The target is an MTH865 family protein from Halorubellus, possibly a single domain of it: MPEDATKWSSVERDREAAERAVRQRLAVVLADVAFPVEDQLAVAAAVDAPHSQRVTVGDRRFTAMELAVRLEPYQDFPYESLDALVDDVVAGLREEELL

The starting binder is a 125-residue nanobody: QVQLVESGGGSVQAGGSLRLSCAASGRTDGIKLMAWFRQAPGKERENVAVIRLKRGTAYYAESVKGRFTISRDNAKNTVYLQMNSLKPEDTAVYYCAALDRLTKYPERPEEYDYWGQGTQVTVSS

Backbone model:
């Protein structure tokens, strides 16, 4: 079996594991958001302790507020579901090369 | 997988108006941004306007604010550029562009994956 294919598979699995962890953590952080959600202010109002609550992305830790500010350009409100909102958060993390 | 076709270009006297159209076809379901760019001879391609298709939120280059309006008709997969109070410096080839994701830099042409072939706008004094 080619060794290069094995290395490529390992890198992909690490990225997938990091993404799953982020999605699981965001489900907790965003648990109180009511859908449909119309804008970032409505999200922020529902997040508890946004300046101190943390989200780990790979080896890096961010507050919920730091992520909201950094990822704002990648959000496309309104969102009908948590999954739709989180999909765009993950897409933004990939564009920022954090995932 | 996405084709963009511009139309509506032409020649007009300064102070006049033109309306450009950009029809998208193919896999249009995922498009989130559409934009107009222009390129005058000897100059770099520059952004004119951007629209987010979901809510229709628009952004404009400073040089066209108040004169140009970008709009969309999602049922027809078409965006428009209404150009009023045209000036000779608006003379350029106008290009439609599209992107299937959001970006921090929607004014940068290198962000866009899909482009039309362009339509000439000429404004004479």
């Amino acid at each position: 079996m080619p060794e290069d294919a094995t290395k490529w598979s390992s890198v992909e699995r690490d990225r997938e594991a990091a993404e799953r962890a982020v999605r699981q953590r965001l489900a907790v952080v965003l648990a109180d958001v009511a859908f449909p959600v119309e804008d970032q202010l409505a999200v922020a109002a529902a997040v508890d302790a946004p300046h101190s609550q943390r989200v780990t992305v790979g080896d890096r830790r961010f507050t919920a507020m730091e992520l909201a500010v950094r990822l704002e350009p990648y959000q496309d409100f309104p969102y009908e579901s948590l999954d739709a909102l989180v999909d765009d958060v993950v897409a933004g993390l990939r564009e920022e090369e954090l995932l | 997988q996405v084709q963009l076709v511009e139309s509506g270009g032409g020649s007009v006297q300064a102070g006049g108006s033109l309306r450009l159209s950009c029809a998208a076809s193919g896999r249009t379901d995922g498009i989130k941004l559409m934009a107009w760019f222009r390129q005058a001879p000897g100059k770099e391609r520059e952004n004119v306007a951007v629209i987010r298709l979901k809510r229709g939120t628009a952004y404009y280059a400073e040089s066209v604010k108040g004169r140009f309006t970008i709009s969309r008709d999602n049922a027809k997969n078409t965006v428009y550029l209404q150009m009023n109070s045209l000036k000779p410096e608006d003379t350029a080839v106008y290009y439609c562009a599209a992107l299937d994701r959001l970006t921090k830099y929607p004014e940068r042409p290198e962000e866009y994956d899909y482009w039309g072939q362009g339509t000439q706008v000429t404004v004479s004094s």

The site combines helical target residues (Arg70, Glu72, Pro73, Tyr74, Asp88, Glu95 and Glu96) with loop residues (Glu38 and the stretch from Gln75 to Tyr79), so it offers acidic side chains alongside proline and aromatic rings. Nanobody numbering runs sequentially along the chain. All structures and binding effects here are computed, not measured. Each mutant is compared with the template, meaning the best design so far, which begins as the starting nanobody.

## Mutant 1: Arg101 to Lys

The binder's Arg101, in CDR3, lies against target Glu95 and forms a salt bridge with it. With Lys there, the mutant scores about level with the template, which stays. Lys keeps both the packing and the bridge, although binder Arg55 loses its packing on target Pro78. Either positive side chain seems to suit Glu95.

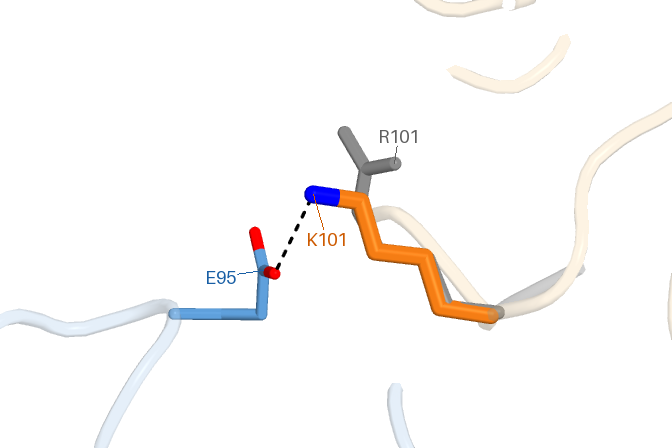
Arg101 to Lys beside Glu95, with the old side chain gray, the new one orange and target residues blue. Dashes in these pictures mark polar contacts in a single prediction; only those that persist from model to model count as bonds in the text.

## Mutant 2: Lys104 to Arg

Lys104, also in CDR3, rests on target Pro73 and Tyr74 and pairs with Glu96. Predicted binding is stronger with Arg, and this mutant becomes the template.

Arg retains the Glu96 bridge and the Pro73 contact, gives up the packing on Tyr74, and hydrogen bonds to the backbone of target Arg70. Its broad guanidinium group can donate hydrogen bonds in several directions, which probably outweighs the cost of sitting near Arg70's positive charge.

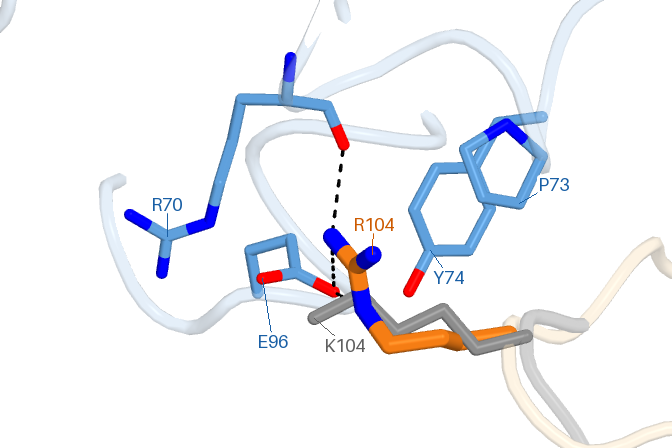
Lys104 to Arg, with target Arg70, Pro73, Tyr74 and Glu96.

## Mutant 3: Arg101 to Glu

In the new template, binder Arg101 still bridges to target Glu95. Swapping it for Glu is expected to reduce affinity sharply. The bridge disappears and the new carboxylate sits close to that of Glu95, so attraction has likely turned into repulsion.

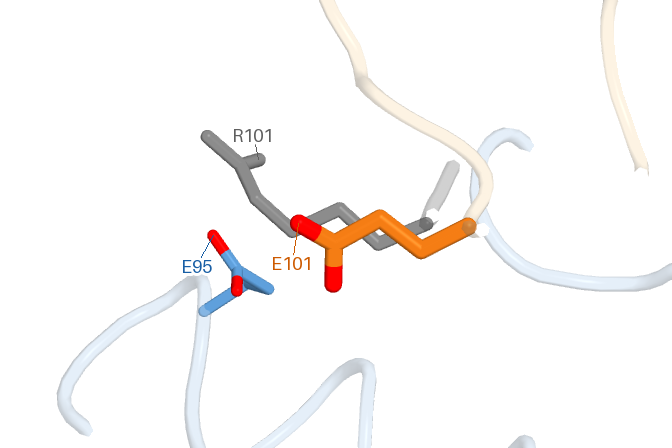
Arg101 to Glu, next to target Glu95.

## Mutant 4: Arg104 to Glu

This swap puts Glu in place of binder Arg104, which contacts the target's Arg70 backbone, Pro73 and Glu96. The mutant scores far below the template. No reliable binding pose emerges, so its contacts are unknown. Glu might in principle pair with Arg70, but it would also face Glu96 and cannot donate the backbone hydrogen bond.

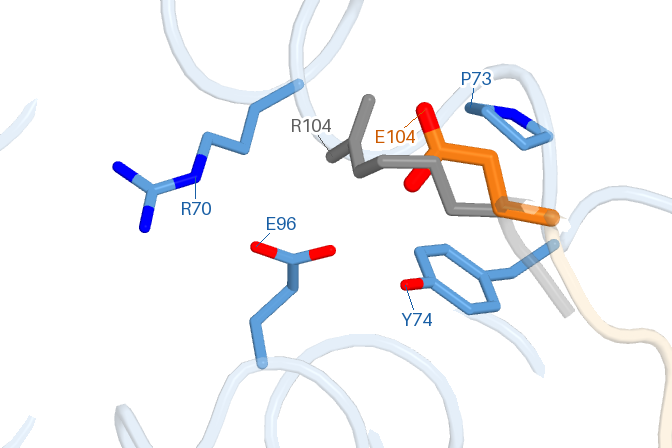
Arg104 to Glu, shown with target Arg70, Pro73, Tyr74 and Glu96.

## Mutant 5: Arg104 to Tyr

Here Tyr replaces the same Arg, which lies on target Pro73 between its polar partners, Arg70 and Glu96. Predicted binding is much weaker, and the nanobody cannot be placed with confidence. Aromatic rings often stack well on proline, but that apparently cannot substitute for a positive charge beside Glu96.

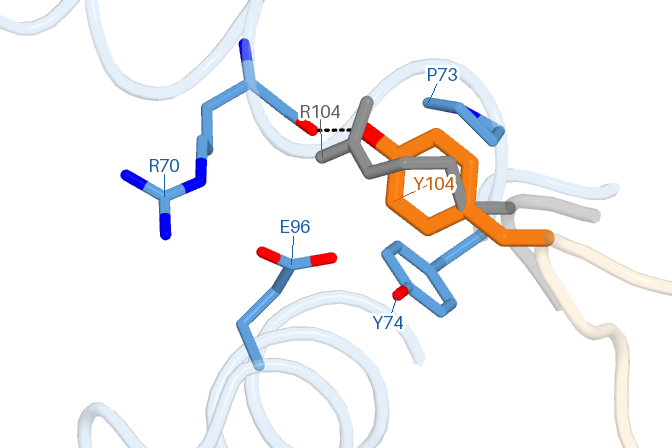
Arg104 to Tyr, near Arg70, Pro73, Tyr74 and Glu96 of the target.

## Mutant 6: Lys32 to His

Binder Lys32, in CDR1, makes a salt bridge with target Asp88. The His mutant falls far below the template and has no dependable pose. His is shorter than Lys and mostly uncharged at neutral pH, so it plausibly lacks both the reach and the charge to hold Asp88.

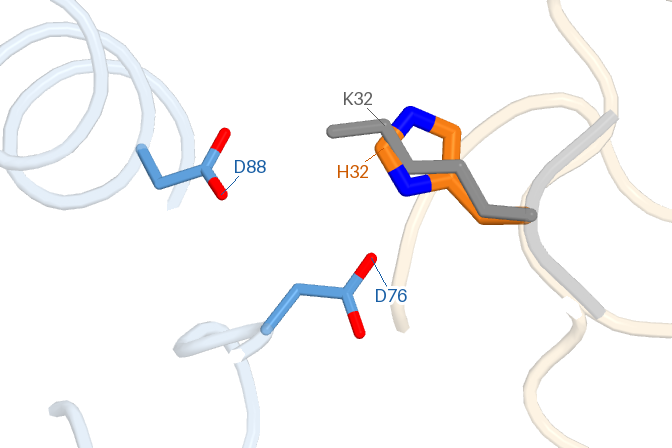
Lys32 to His, laid onto the template's pose, with target Asp76 and Asp88.

## Mutant 7: Arg104 to Leu

Leu now takes the place of binder Arg104, with its Glu96 bridge, Arg70 backbone bond and Pro73 packing. A large loss of affinity is predicted, and the pose is uncertain. Leu could offer nonpolar surface to Pro73 but nothing to the polar partners. Taken with Glu and Tyr, this suggests that the position needs a long, positive side chain.

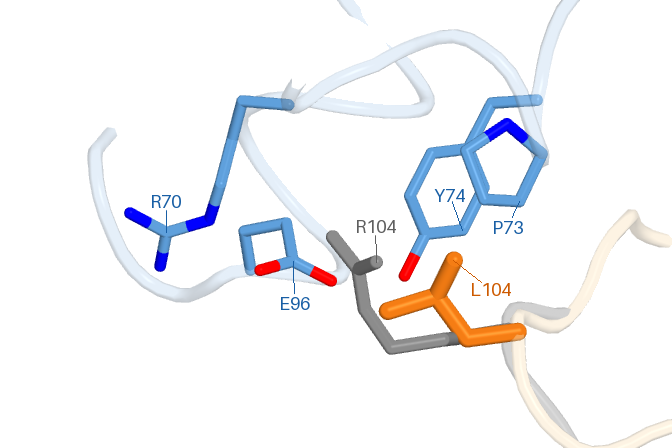
Arg104 to Leu, overlaid on the template's pose, with target Arg70, Pro73, Tyr74 and Glu96.

## Mutant 8: Lys54 to Thr

Lys54, in the binder's CDR2, stretches along target Asp76, Phe77 and Pro78 and hydrogen bonds to the backbones of Asp76 and Pro78. With Thr, predicted binding is far weaker.

Thr hydrogen bonds to Asp76 but loses the packing and the bond to Pro78. The bridge from binder Lys32 to target Asp88 goes too. Lys probably fits because its long chain covers the loop while its amine reaches backbone carbonyls, and Thr is too short to do both.

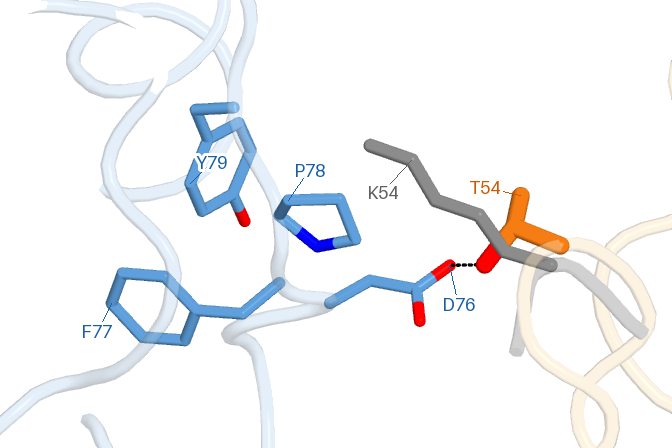
Lys54 to Thr, against target Asp76, Phe77, Pro78 and Tyr79.

## Mutant 9: Arg101 to Lys

The swap at binder Arg101, the salt-bridge partner of target Glu95, is repeated, now with Arg104 present. The result is essentially a tie, so Arg stays. Lys bridges to Glu95 and packs against it, again suggesting that the charge matters more than which residue carries it.

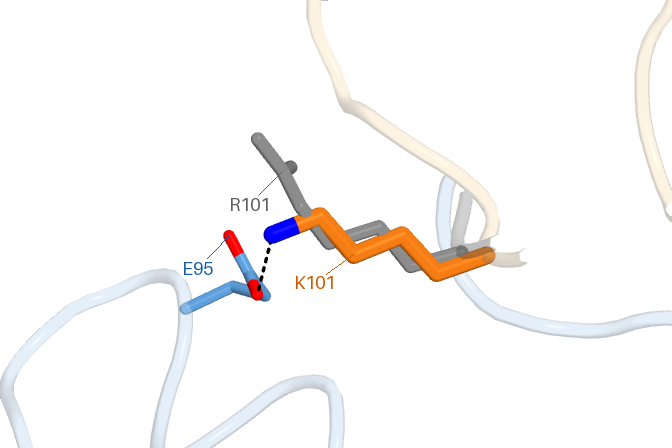
Arg101 to Lys in the Arg104 template, with target Glu95.

## Mutant 10: Thr103 to Lys

The binder's Thr103, in CDR3, only grazes target Pro73 and Tyr74. Lys here is expected to enhance affinity, and the mutant takes over as the template. The longer side chain reaches target Glu95 and forms a salt bridge. The gain likely comes from adding a complementary charge at a position with little contact to lose.

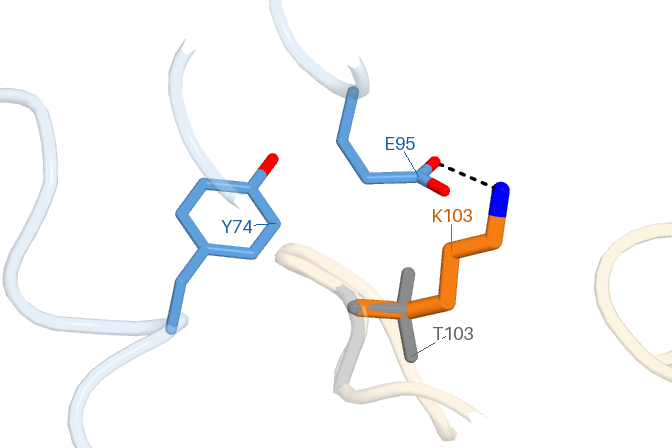
Thr103 to Lys, with target Tyr74 and Glu95.

## Mutant 11: Arg52 to Ile

Binder Arg52, in CDR2, donates a hydrogen bond to the backbone of target Gln75. The Ile mutant scores below the template. Ile has no side-chain donor and merely brushes Asp76, while binder Arg55 loses its bridge to target Glu38. The missing backbone bond is a likely cause, though the change at Arg55 may contribute.

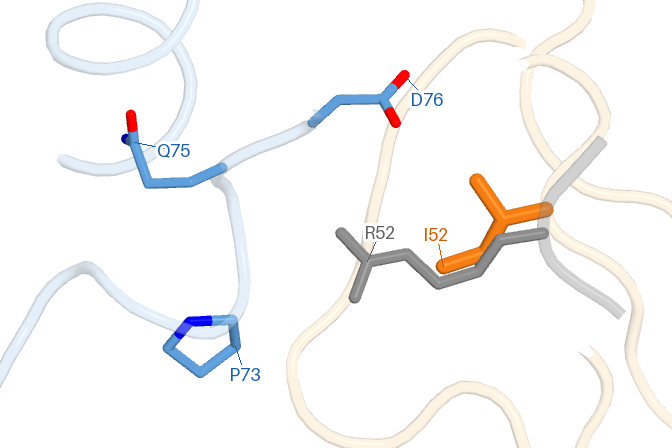
Arg52 to Ile, near target Pro73, Gln75 and Asp76.

## Mutant 12: Lys32 to Arg

Back in CDR1, Arg replaces binder Lys32, which pairs with target Asp88. This mutant scores above the template and replaces it. Arg keeps the Asp88 bridge and also pairs with Asp76. Its longer reach and wider charged end probably let it span these aspartates in a way Lys does not.

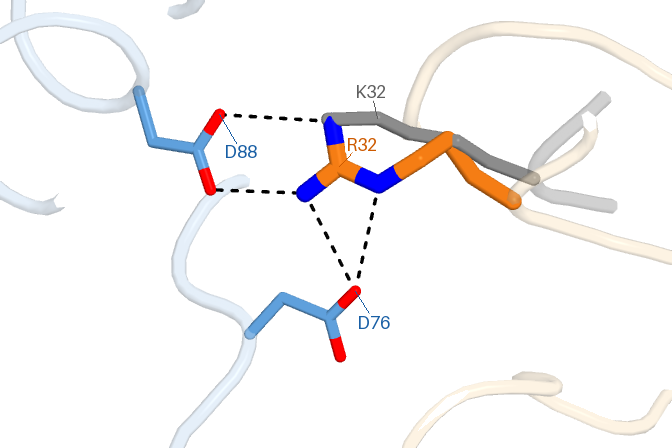
Lys32 to Arg, with target Asp76 and Asp88.

## Mutant 13: Glu111 to Lys

Glu111 lies in the binder's CDR3 and has no lasting contact with the target. Predicted binding is weaker with Lys. The new residue makes no steady contact either, and the only gain is that binder Arg32 packs against target Asp76, so the contacts do not explain the loss. Extra positive charge is not automatically helpful, even against an acidic target.

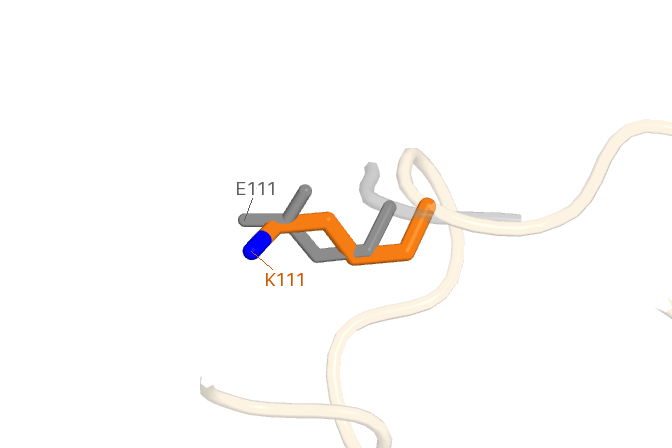
Glu111 to Lys, with no target residue close enough to be drawn.

## Mutant 14: Arg32 to Tyr

Tyr is swapped in for binder Arg32, which bridges target Asp76 and Asp88. Expected affinity drops steeply, and the prediction does not settle on a trustworthy pose. Tyr is large and can hydrogen bond, but it is neutral. As with His, the likely problem is the loss of positive charge by the aspartates.

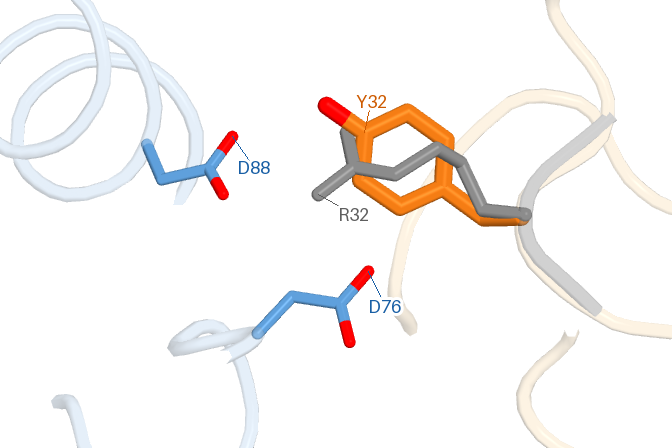
Arg32 to Tyr, superimposed on the template's pose, with target Asp76 and Asp88.

## Mutant 15: Leu102 to Glu

Leu102, in the binder's CDR3, sits against target Tyr74 and Asp76. With Glu, the design scores far below the template, and its pose is unreliable. A carboxylate here would replace a nonpolar contact with the Tyr74 ring and bring negative charge close to Asp76, both of which are probably costly.

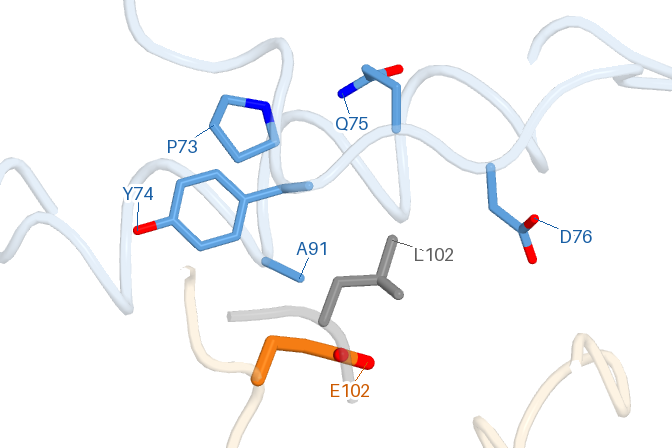
Leu102 to Glu, with target Pro73, Tyr74, Gln75, Asp76 and Ala91.

## Mutant 16: Leu102 to Ala

This time binder Leu102, nestled against target Tyr74 and Asp76, is trimmed to Ala. Predicted binding is much weaker. Ala still touches Tyr74 but no longer packs on Asp76. Since this swap introduces no charge, it suggests that the position needs enough nonpolar bulk to fill the space.

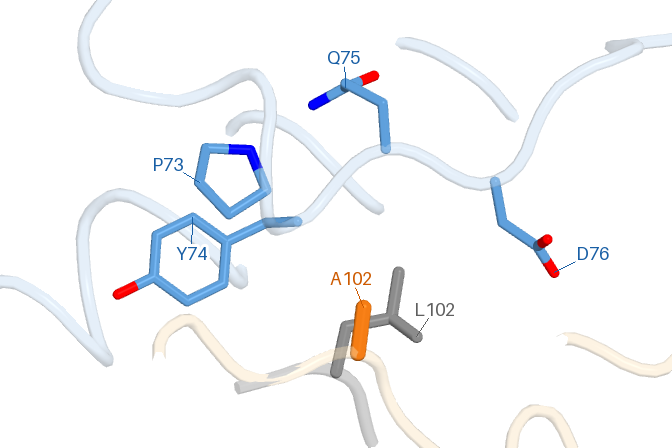
Leu102 to Ala, beside target Pro73, Tyr74, Gln75 and Asp76.

## Mutant 17: Arg55 to Val

Binder Arg55, in CDR2, forms a salt bridge with target Glu38, hydrogen bonds to its backbone and leans on Pro78. Val leaves predicted binding about unchanged, and the template is kept. It loses the Glu38 interactions and only skims Phe77 and Pro78, so the contacts alone would suggest a loss. Perhaps water competes well for Glu38, leaving little net benefit from the pairing.

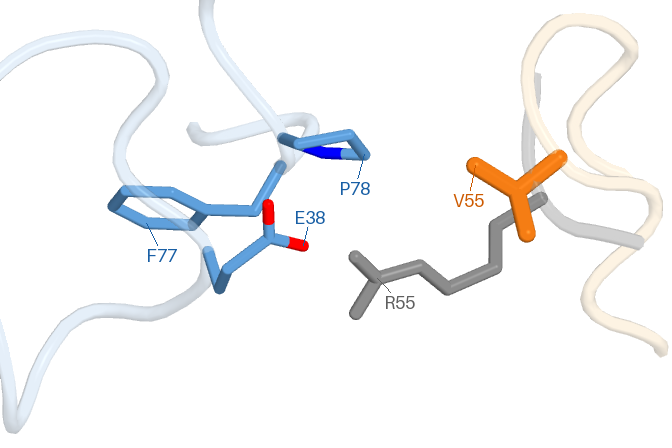
Arg55 to Val, with target Glu38, Phe77 and Pro78.

## The final design

The best design is mutant 12, which carries Lys104 to Arg, Thr103 to Lys and Lys32 to Arg. It scores far above the starting nanobody, and its interface is predicted with confidence.

Its sequence is: QVQLVESGGGSVQAGGSLRLSCAASGRTDGIRLMAWFRQAPGKERENVAVIRLKRGTAYYAESVKGRFTISRDNAKNTVYLQMNSLKPEDTAVYYCAALDRLKRYPERPEEYDYWGQGTQVTVSS

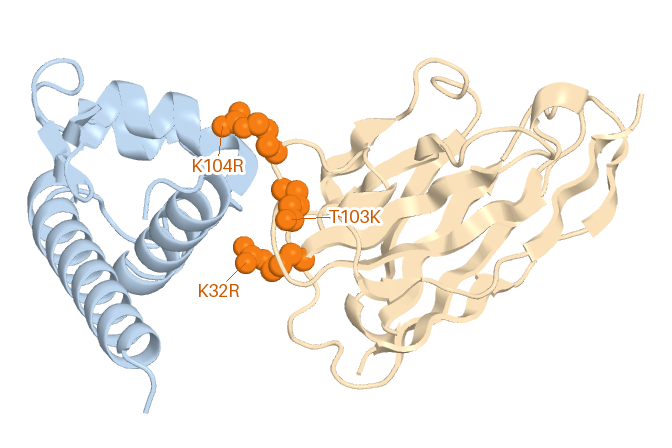
The whole final complex, with the target pale blue, the binder pale orange and side chains that differ from the start as orange spheres.

## What this target wants

The predictions favor long, positive side chains placed within reach of specific target carboxylates. Arg is preferred at binder position 32, between Asp76 and Asp88, and at 104, where it joins Glu96 to the Arg70 backbone. Glu95 is served by Lys at 103 and by either Arg or Lys at 101.

They also favor a close fit along the target's Pro73 to Pro78 stretch. That means a bulky nonpolar residue such as Leu at binder position 102, against Tyr74, and long hydrogen-bond donors to the backbone, Arg at 52 and Lys at 54. Position 55 appears more forgiving, despite its salt bridge.

The swaps to avoid, by these predictions, are acids at 101, 102 or 104, neutral replacements at 32 or 104, and shorter side chains at 52, 54 or 102. Positive charge pays where it finds a partner, and at 111, away from the target, Glu is favored over Lys.